# Mutating a minibinder against an AIG2-like protein

The target is a gamma-glutamylcyclotransferase AIG2-like domain-containing protein from the Terrabacteria group. Its binding site spans helices and loops, mixing charged and nonpolar surfaces.

Target sequence: MNADIHVFVYGTLKPGEANFDRYCRNKVITSHRAYINGDLYHLPTCGYPGATHGTNKVQGFVLSFNNSAILIDLDELEDYDPQRQPAENDYTRELVTTHTPDRILQISAWAYFMTPQQIYQLNGILIPDGWWEG

Starting binder, 80 residues: RFRRLSLADARREAREFERRARELSEKARRKEATPFIRRRMERHLEKAEKMIAEMFGGATELEVNKARVALHKFEALVLD

Computed backbone of the complex, before any changes:
Amino acid sequence: MNADIHVFVYGTLKPGEANFDRYCRNKVITSHRAYINGDLYHLPTCGYPGATHGTNKVQGFVLSFNNSAILIDLDELEDYDPQRQPAENDYTRELVTTHTPDRILQISAWAYFMTPQQIYQLNGILIPDGWWEG
Amino acid sequence: RFRRLSLADARREAREFERRARELSEKARRKEATPFIRRRMERHLEKAEKMIAEMFGGATELEVNKARVALHKFEALVLD
Repeated sequence: MNADIHVFVYGTLKPGEANFDRYCRNKVITSHRAYINGDLYHLPTCGYPGATHGTNKVQGFVLSFNNSAILIDLDELEDYDPQRQPAENDYTRELVTTHTPDRILQISAWAYFMTPQQIYQLNGILIPDGWWEG
Repeated sequence: RFRRLSLADARREAREFERRARELSEKARRKEATPFIRRRMERHLEKAEKMIAEMFGGATELEVNKARVALHKFEALVLD
């Protein structure tokens, strides 16, 4: 079965993290480790991380789904409304290139980003290895 | 497929979430926060309050979890 919706997750939606079971487990078709180019931050005021565009690697998983309805649920979880300015959302959803760890395979996936100003306002602390644990 | 709670159970969860939201709102009034943090607190509280109000008419487990997540996002900012 071909999945046509890919989501890169690096925070609470990763397998084994707080939101995977409720939002993803019974809908996900496949998952695999991946990274994206970006900078990952711990947010001391929050129970979740944030990522910006950048030159480091953000480590996580690509989750694949058959139904775009998953994006409605995830946008609600991440407080993303495409009709609001990025500063008025928790995250903004963007398509990005993901890479397997061996750098052989690339898949486009949706990912949730913060702006650098949001990271600053939330006192973000860079996670150098790009791996967040809740 | 998420289970639907009985109406009594949904209302019990809603009342618990309301109590927690009220407690956290009292703490939020006393907390020093930047305008950015305060706006974010307000957004998450408003979202939680709407979801909690809807639970009084019944809820699935997913709907309860959505309310819990919104309330938790508010709580995290308040208790930081």

The target site includes acidic D73, E76, D79 and D90, a largely uncharged region around T45, C46, Y48 and L122, and a loop bearing R22, Y23 and K27. The binder faces it with helices 2 and 3.

All structures and outcomes here are computed, not measured, and real binding may differ. Each candidate is made from the parent, the best design so far, and its mutations carry forward only where stated.

## 1. R43→K

Q: Is R43→K a help, a hindrance, or neither for binding?

A: Neither, by prediction. Lysine keeps this helix 2 position's salt bridges to target D79 and D90 and its hydrogen bond to the E88 backbone, suggesting that either positive side chain serves.

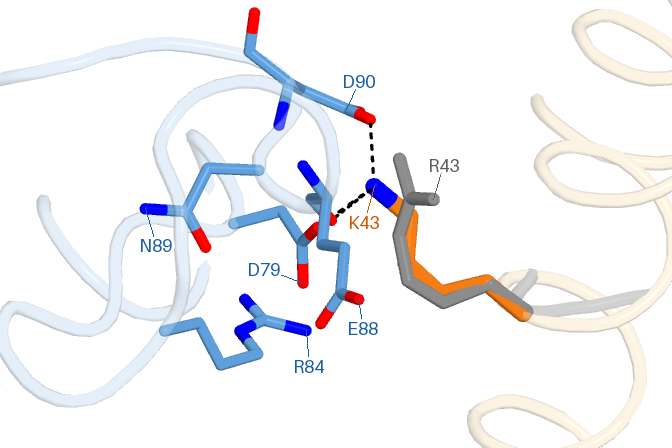
R43→K near target D79, E88 and D90, with the old side chain gray, the new one orange and target residues blue. These views use one predicted model apiece and draw its polar contacts as dashes; some don't hold up in repeat predictions, and the text doesn't count them.

## 2. R40→P

Q: Could R40→P cost the binder some of its grip?

A: Yes, the predicted grip loosens. In helix 2, R40 forms a salt bridge with target D90 and rests against L122. The candidate cannot be placed reliably; proline removes the charge and may distort the helix.

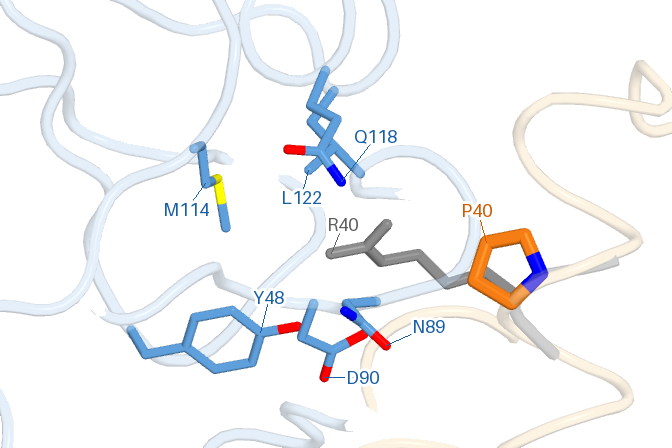
R40→P overlaid on the parent's pose, near target D90 and L122.

## 3. A76→M

Q: Would A76→M compromise the binder's hold?

A: Unlikely; the modelled hold stays about the same. Alanine in helix 3 only grazes target T45 and C46. Methionine settles against C46, apparently adding too little to matter.

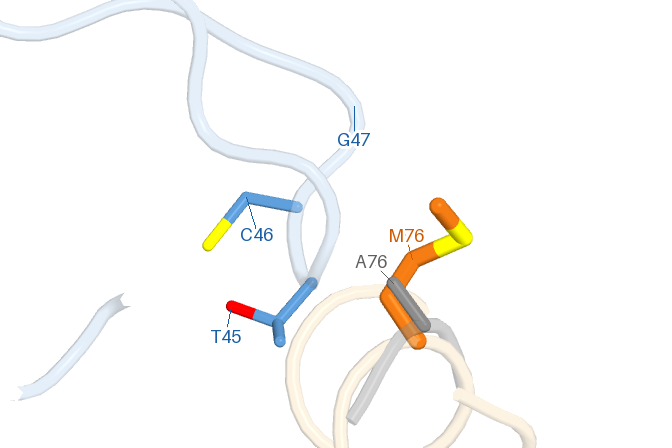
A76→M beside target T45, C46 and G47.

## 4. F2→Q and R43→N

Q: If we make F2→Q and R43→N, do we lose affinity?

A: Yes, predicted affinity falls. N43 hydrogen-bonds to target E88 but forfeits both salt bridges, while loop residue 2 loses a faint contact with target R22. The missing charge is a plausible cause, though neither mutation is tested alone.

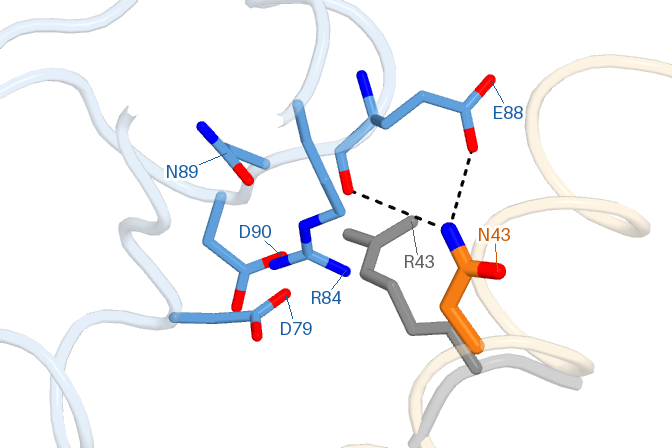
R43→N near target D79, E88 and D90.

## 5. R40→Y and R43→Y

Q: How would you characterise the effect of R40→Y with R43→Y?

A: Very unfavourable: predicted binding suffers greatly. No dependable arrangement emerges, perhaps because bulky, neutral rings cannot replace the arginines' pairing with target D79 and D90.

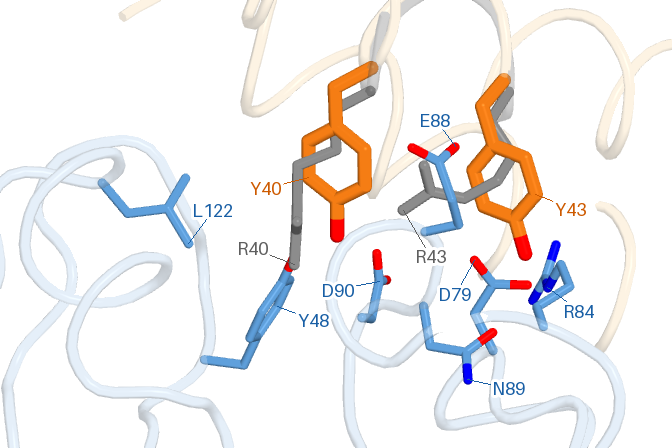
R40→Y and R43→Y overlaid on the parent's pose, near target D79 and D90.

## 6. R40→I

Q: What is your verdict on R40→I: help, hindrance, or neither?

A: A major hindrance to predicted binding. Isoleucine's placement is uncertain, but it cannot form a salt bridge with target D90. Nonpolar bulk seems a poor substitute for arginine's reach and charge.

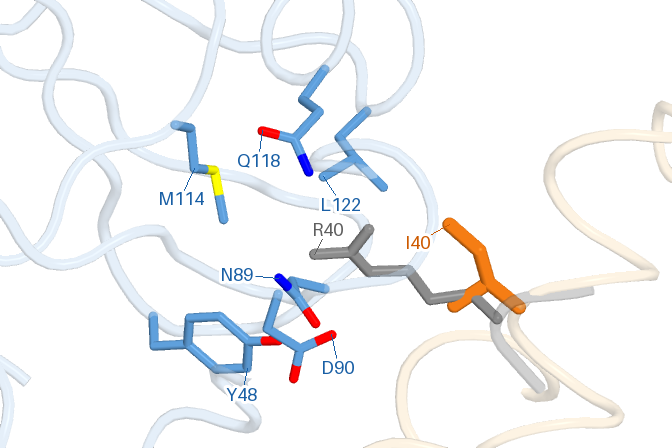
R40→I near target Y48, D90 and L122.

## 7. F36→T and R43→H

Q: Could F36→T with R43→H cost the binder some grip?

A: Yes, the grip is expected to loosen. In the parent, F36 in helix 2 lies against target Q118, Q121 and L122. Threonine is smaller, and histidine mostly lacks R43's charge. Either could matter, since the new contacts are uncertain.

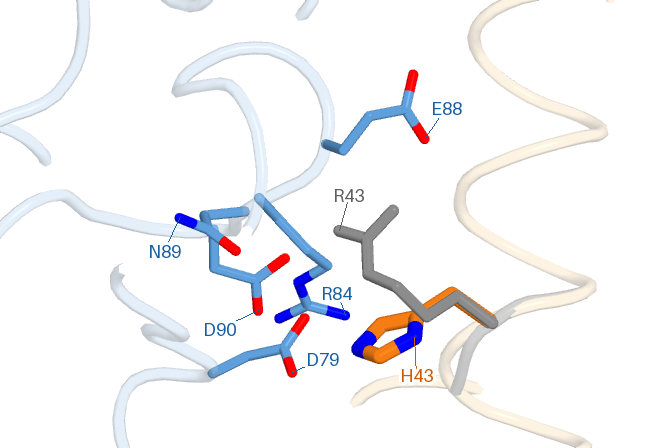
R43→H overlaid on the parent's pose, near target D79 and D90.

## 8. R40→K and R43→P

Q: Would R40→K with R43→P compromise the hold?

A: Yes, severely, according to the prediction. The binder finds no trustworthy position. Lysine preserves the charge at 40, while proline removes it at 43 and may bend helix 2, but their effects cannot be separated.

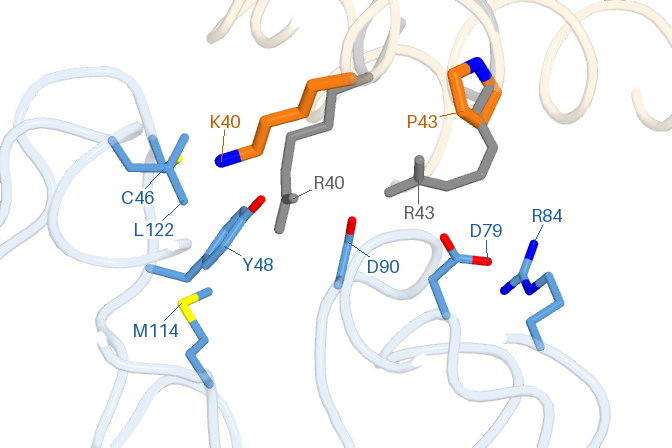
R40→K and R43→P overlaid on the parent's pose, near target D79, D90 and L122.

## 9. R43→E

Q: If we make R43→E, do we lose affinity?

A: Yes, computed affinity falls sharply. The resulting geometry is uncertain, but glutamate would probably repel target D79 and D90, the acids that arginine pairs with.

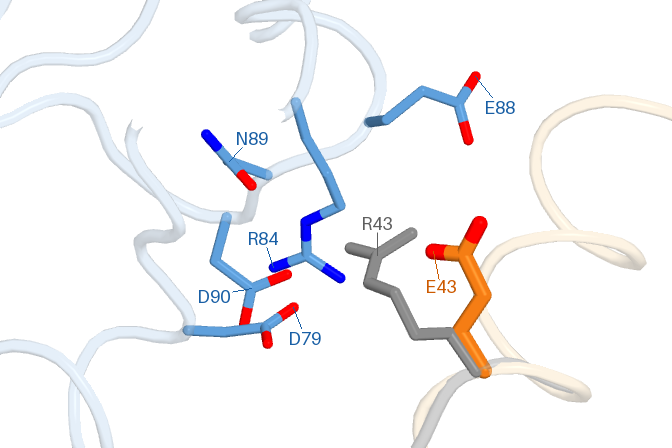
R43→E overlaid on the parent's pose, near target D79, R84 and D90.

## 10. K73→L and A76→L

Q: How would you characterise the effect of K73→L with A76→L?

A: Strongly unfavourable for modelled binding. In helix 3, K73 lies against target Y48, hydrogen-bonds to the target's L77 backbone and pairs with D90. Leucine can make neither polar contact. With the new arrangement unresolved, A76→L may also contribute.

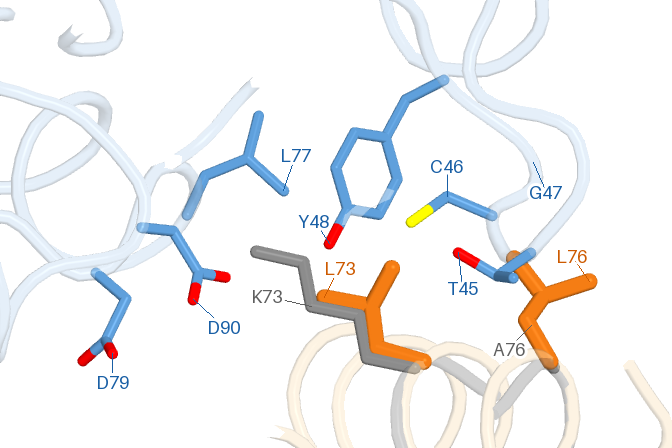
K73→L and A76→L overlaid on the parent's pose, near target C46, Y48, L77 and D90.

## 11. R1→S and M51→F

Q: Is R1→S with M51→F a help, a hindrance, or neither?

A: A predicted help, and this candidate becomes the parent. Like methionine, F51 in helix 2 rests on target E76, perhaps more snugly. The salt bridge to E76 passes from binder K66 to K47, and binder L62 meets target Y23. Position 1 makes no lasting contact either way, but neither mutation can be credited alone.

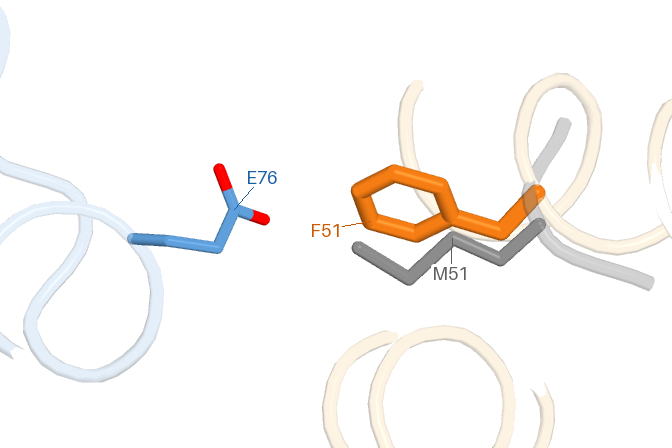
M51→F beside target E76.

## 12. K73→R

Q: Could K73→R cost the binder some grip?

A: Yes, the computed grip loosens. Arginine keeps lysine's contacts with target Y48, L77 and D90 and adds a salt bridge to E78, so the contacts do not explain the loss.

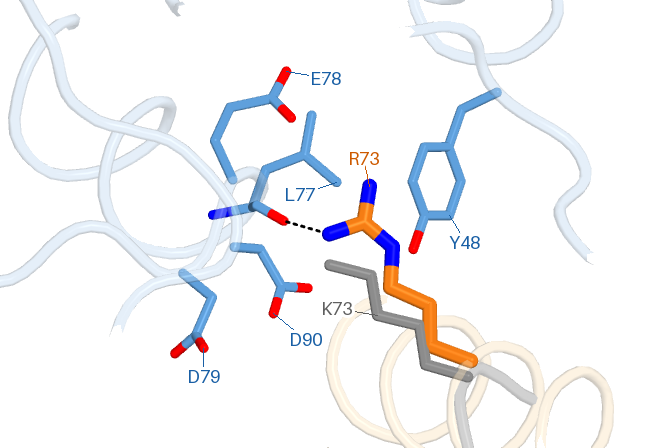
K73→R among target Y48, L77, E78 and D90.

## 13. L77→F

Q: Would the binder mutation L77→F compromise the hold?

A: Unlikely; the hold is predicted to tighten, and the mutation carries forward. Leucine in helix 3 only brushes target T45 and L122, whereas phenylalanine presses against both and C46, probably filling spare room. Binder R40 trades its contact with L122 for a hydrogen bond to the target's N89 backbone.

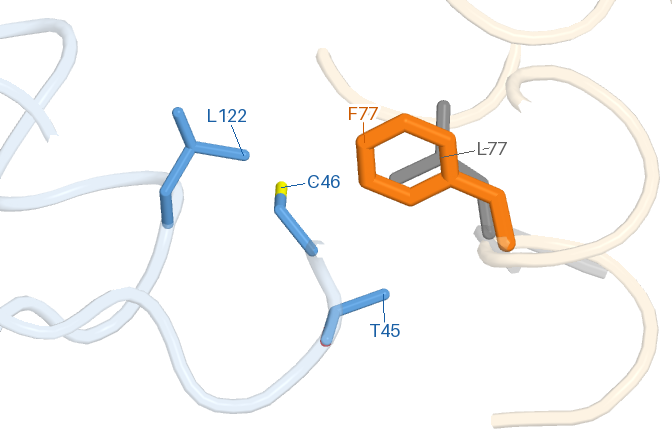
L77→F beside target T45, C46 and L122.

## 14. T34→L

Q: If we make T34→L, do we lose affinity?

A: Yes, predicted affinity drops steeply. T34 scarcely reaches target Q121, and leucine's position is uncertain, so contacts explain little. This loop threonine may stabilise the start of helix 2 through its hydroxyl, which leucine lacks.

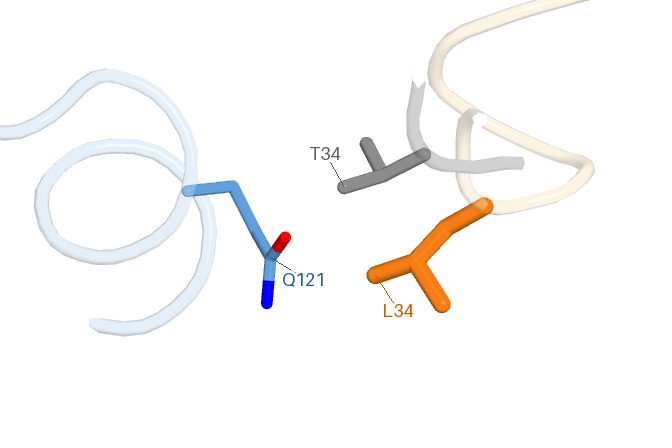
T34→L near target Q121.

## 15. F36→N

Q: How would you characterise the effect of F36→N?

A: Very unfavourable: expected binding suffers badly. The ring's packing against target Q118, Q121 and L122 gives way to hydrogen bonds with E88 and the A87 backbone. The binder shifts, and R43 loses its salt bridge to target D90, suggesting that the ring keeps helix 2 aligned.

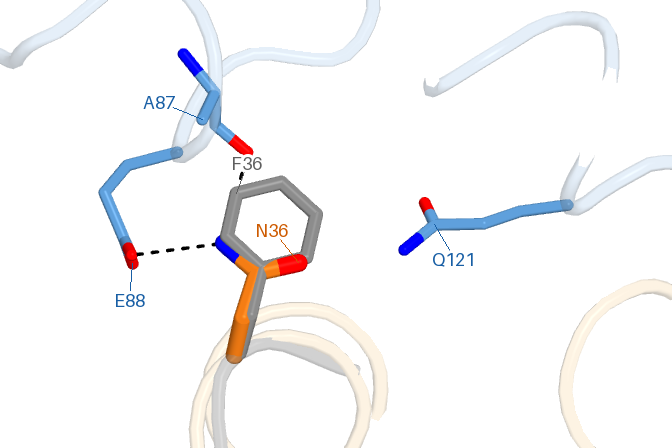
F36→N near target A87, E88 and Q121, with the parent overlaid on the new pose.

## 16. R68→M and D80→E

Q: What is your verdict on R68→M with D80→E?

A: A hindrance, by prediction. Methionine in helix 3 removes a positive charge near target R22 but makes no stable contact. Terminal E80 still touches target T45 but loses aspartate's hydrogen bond. That loss might outweigh any relief from repulsion, though either mutation could be responsible.

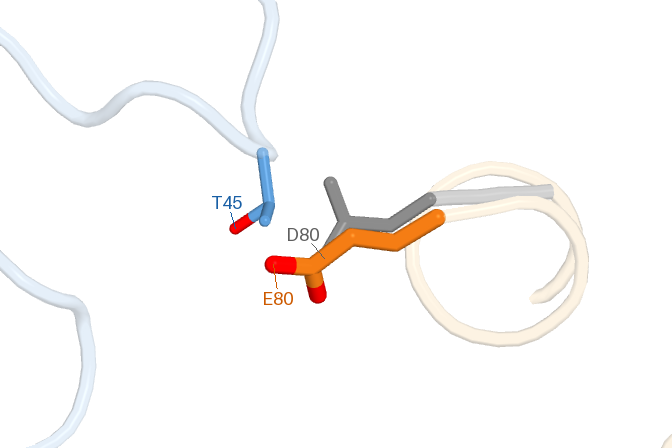
D80→E beside target T45.

## 17. H72→E

Q: Could H72→E cost the binder some grip?

A: No, the predicted grip tightens, giving a new parent. Histidine in helix 3 has no consistent partner, whereas glutamate forms a salt bridge with target R22, the likely source of the gain. Binder F2 also meets target Y23 and K27, although R43 loses its links to target E88 and D90.

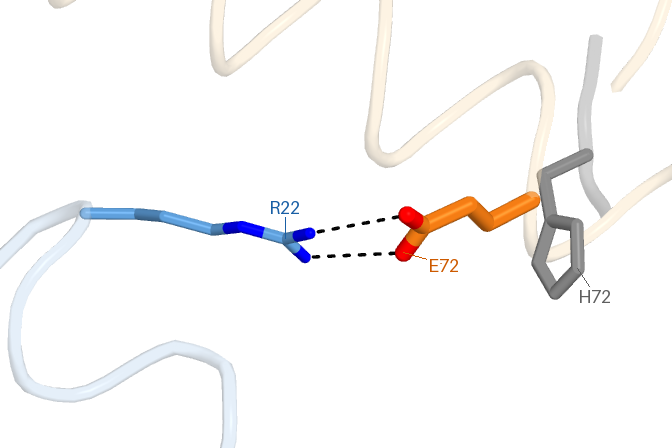
H72→E beside target R22.

## 18. A33→V

Q: Would A33→V compromise the hold?

A: Unlikely; the computed hold is much the same. Neither side chain at this loop position engages the target steadily. Binder H44 loses its hydrogen bond to target D90 without evident cost.

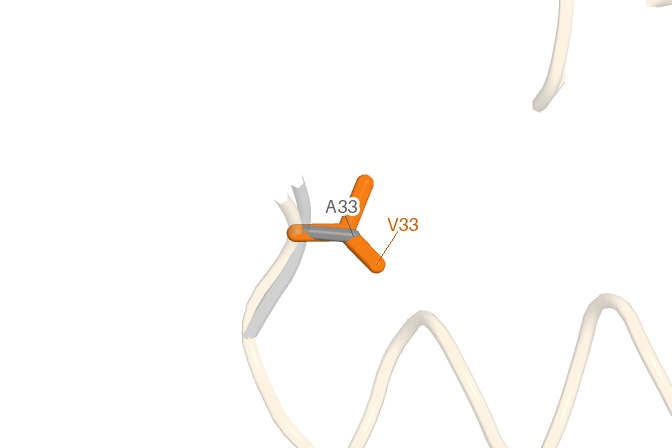
A33→V, with no target residue close enough to draw.

## 19. I37→T and L62→M

Q: If we make I37→T and L62→M, do we lose affinity?

A: Yes, modelled affinity falls. Position 37 in helix 2 loses light contacts with target T45, Q121 and L122. M62 in helix 3 still meets target Y23, but binder F2 and K66 no longer do. Looser packing in either region could be the cause.

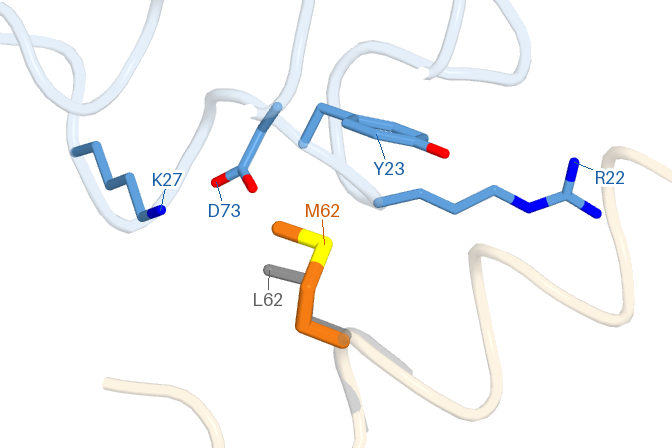
L62→M near target R22, Y23, K27 and D73.

## What this target wants

Candidate 17 is the best overall. It carries R1→S, M51→F, H72→E and L77→F, and is predicted to bind far better than the start.

Final sequence: SFRRLSLADARREAREFERRARELSEKARRKEATPFIRRRMERHLEKAEKFIAEMFGGATELEVNKARVALEKFEAFVLD

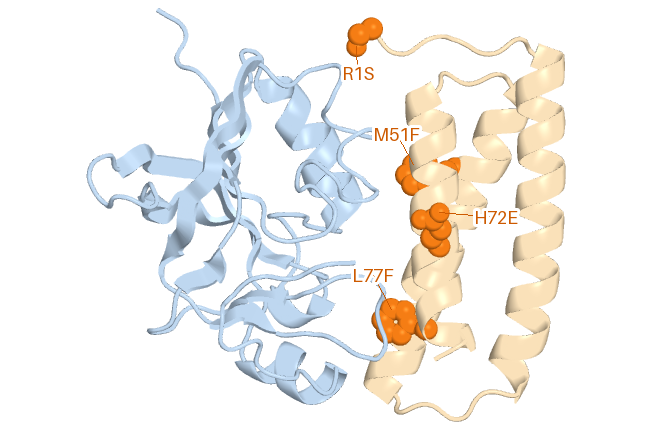
The final complex, with the target pale blue, the binder pale orange and side chains that differ from the start as orange spheres.

The predictions favour positive side chains facing the target's acids: binder R40 at D90, arginine or lysine at 43 beside D79, and K47 and K66, neither varied here, at E76 and D73. Opposite target R22, they favour glutamate at 72.

They also favour aromatic packing, with binder F36 and F77 around target L122, and possibly F51 against E76. Lysine is preferred to arginine at binder position 73, beside target Y48, and threonine to leucine at 34.

The predictions discourage proline or loss of positive charge at binder positions 40 and 43, especially an acid at 43, and a small polar side chain at 36.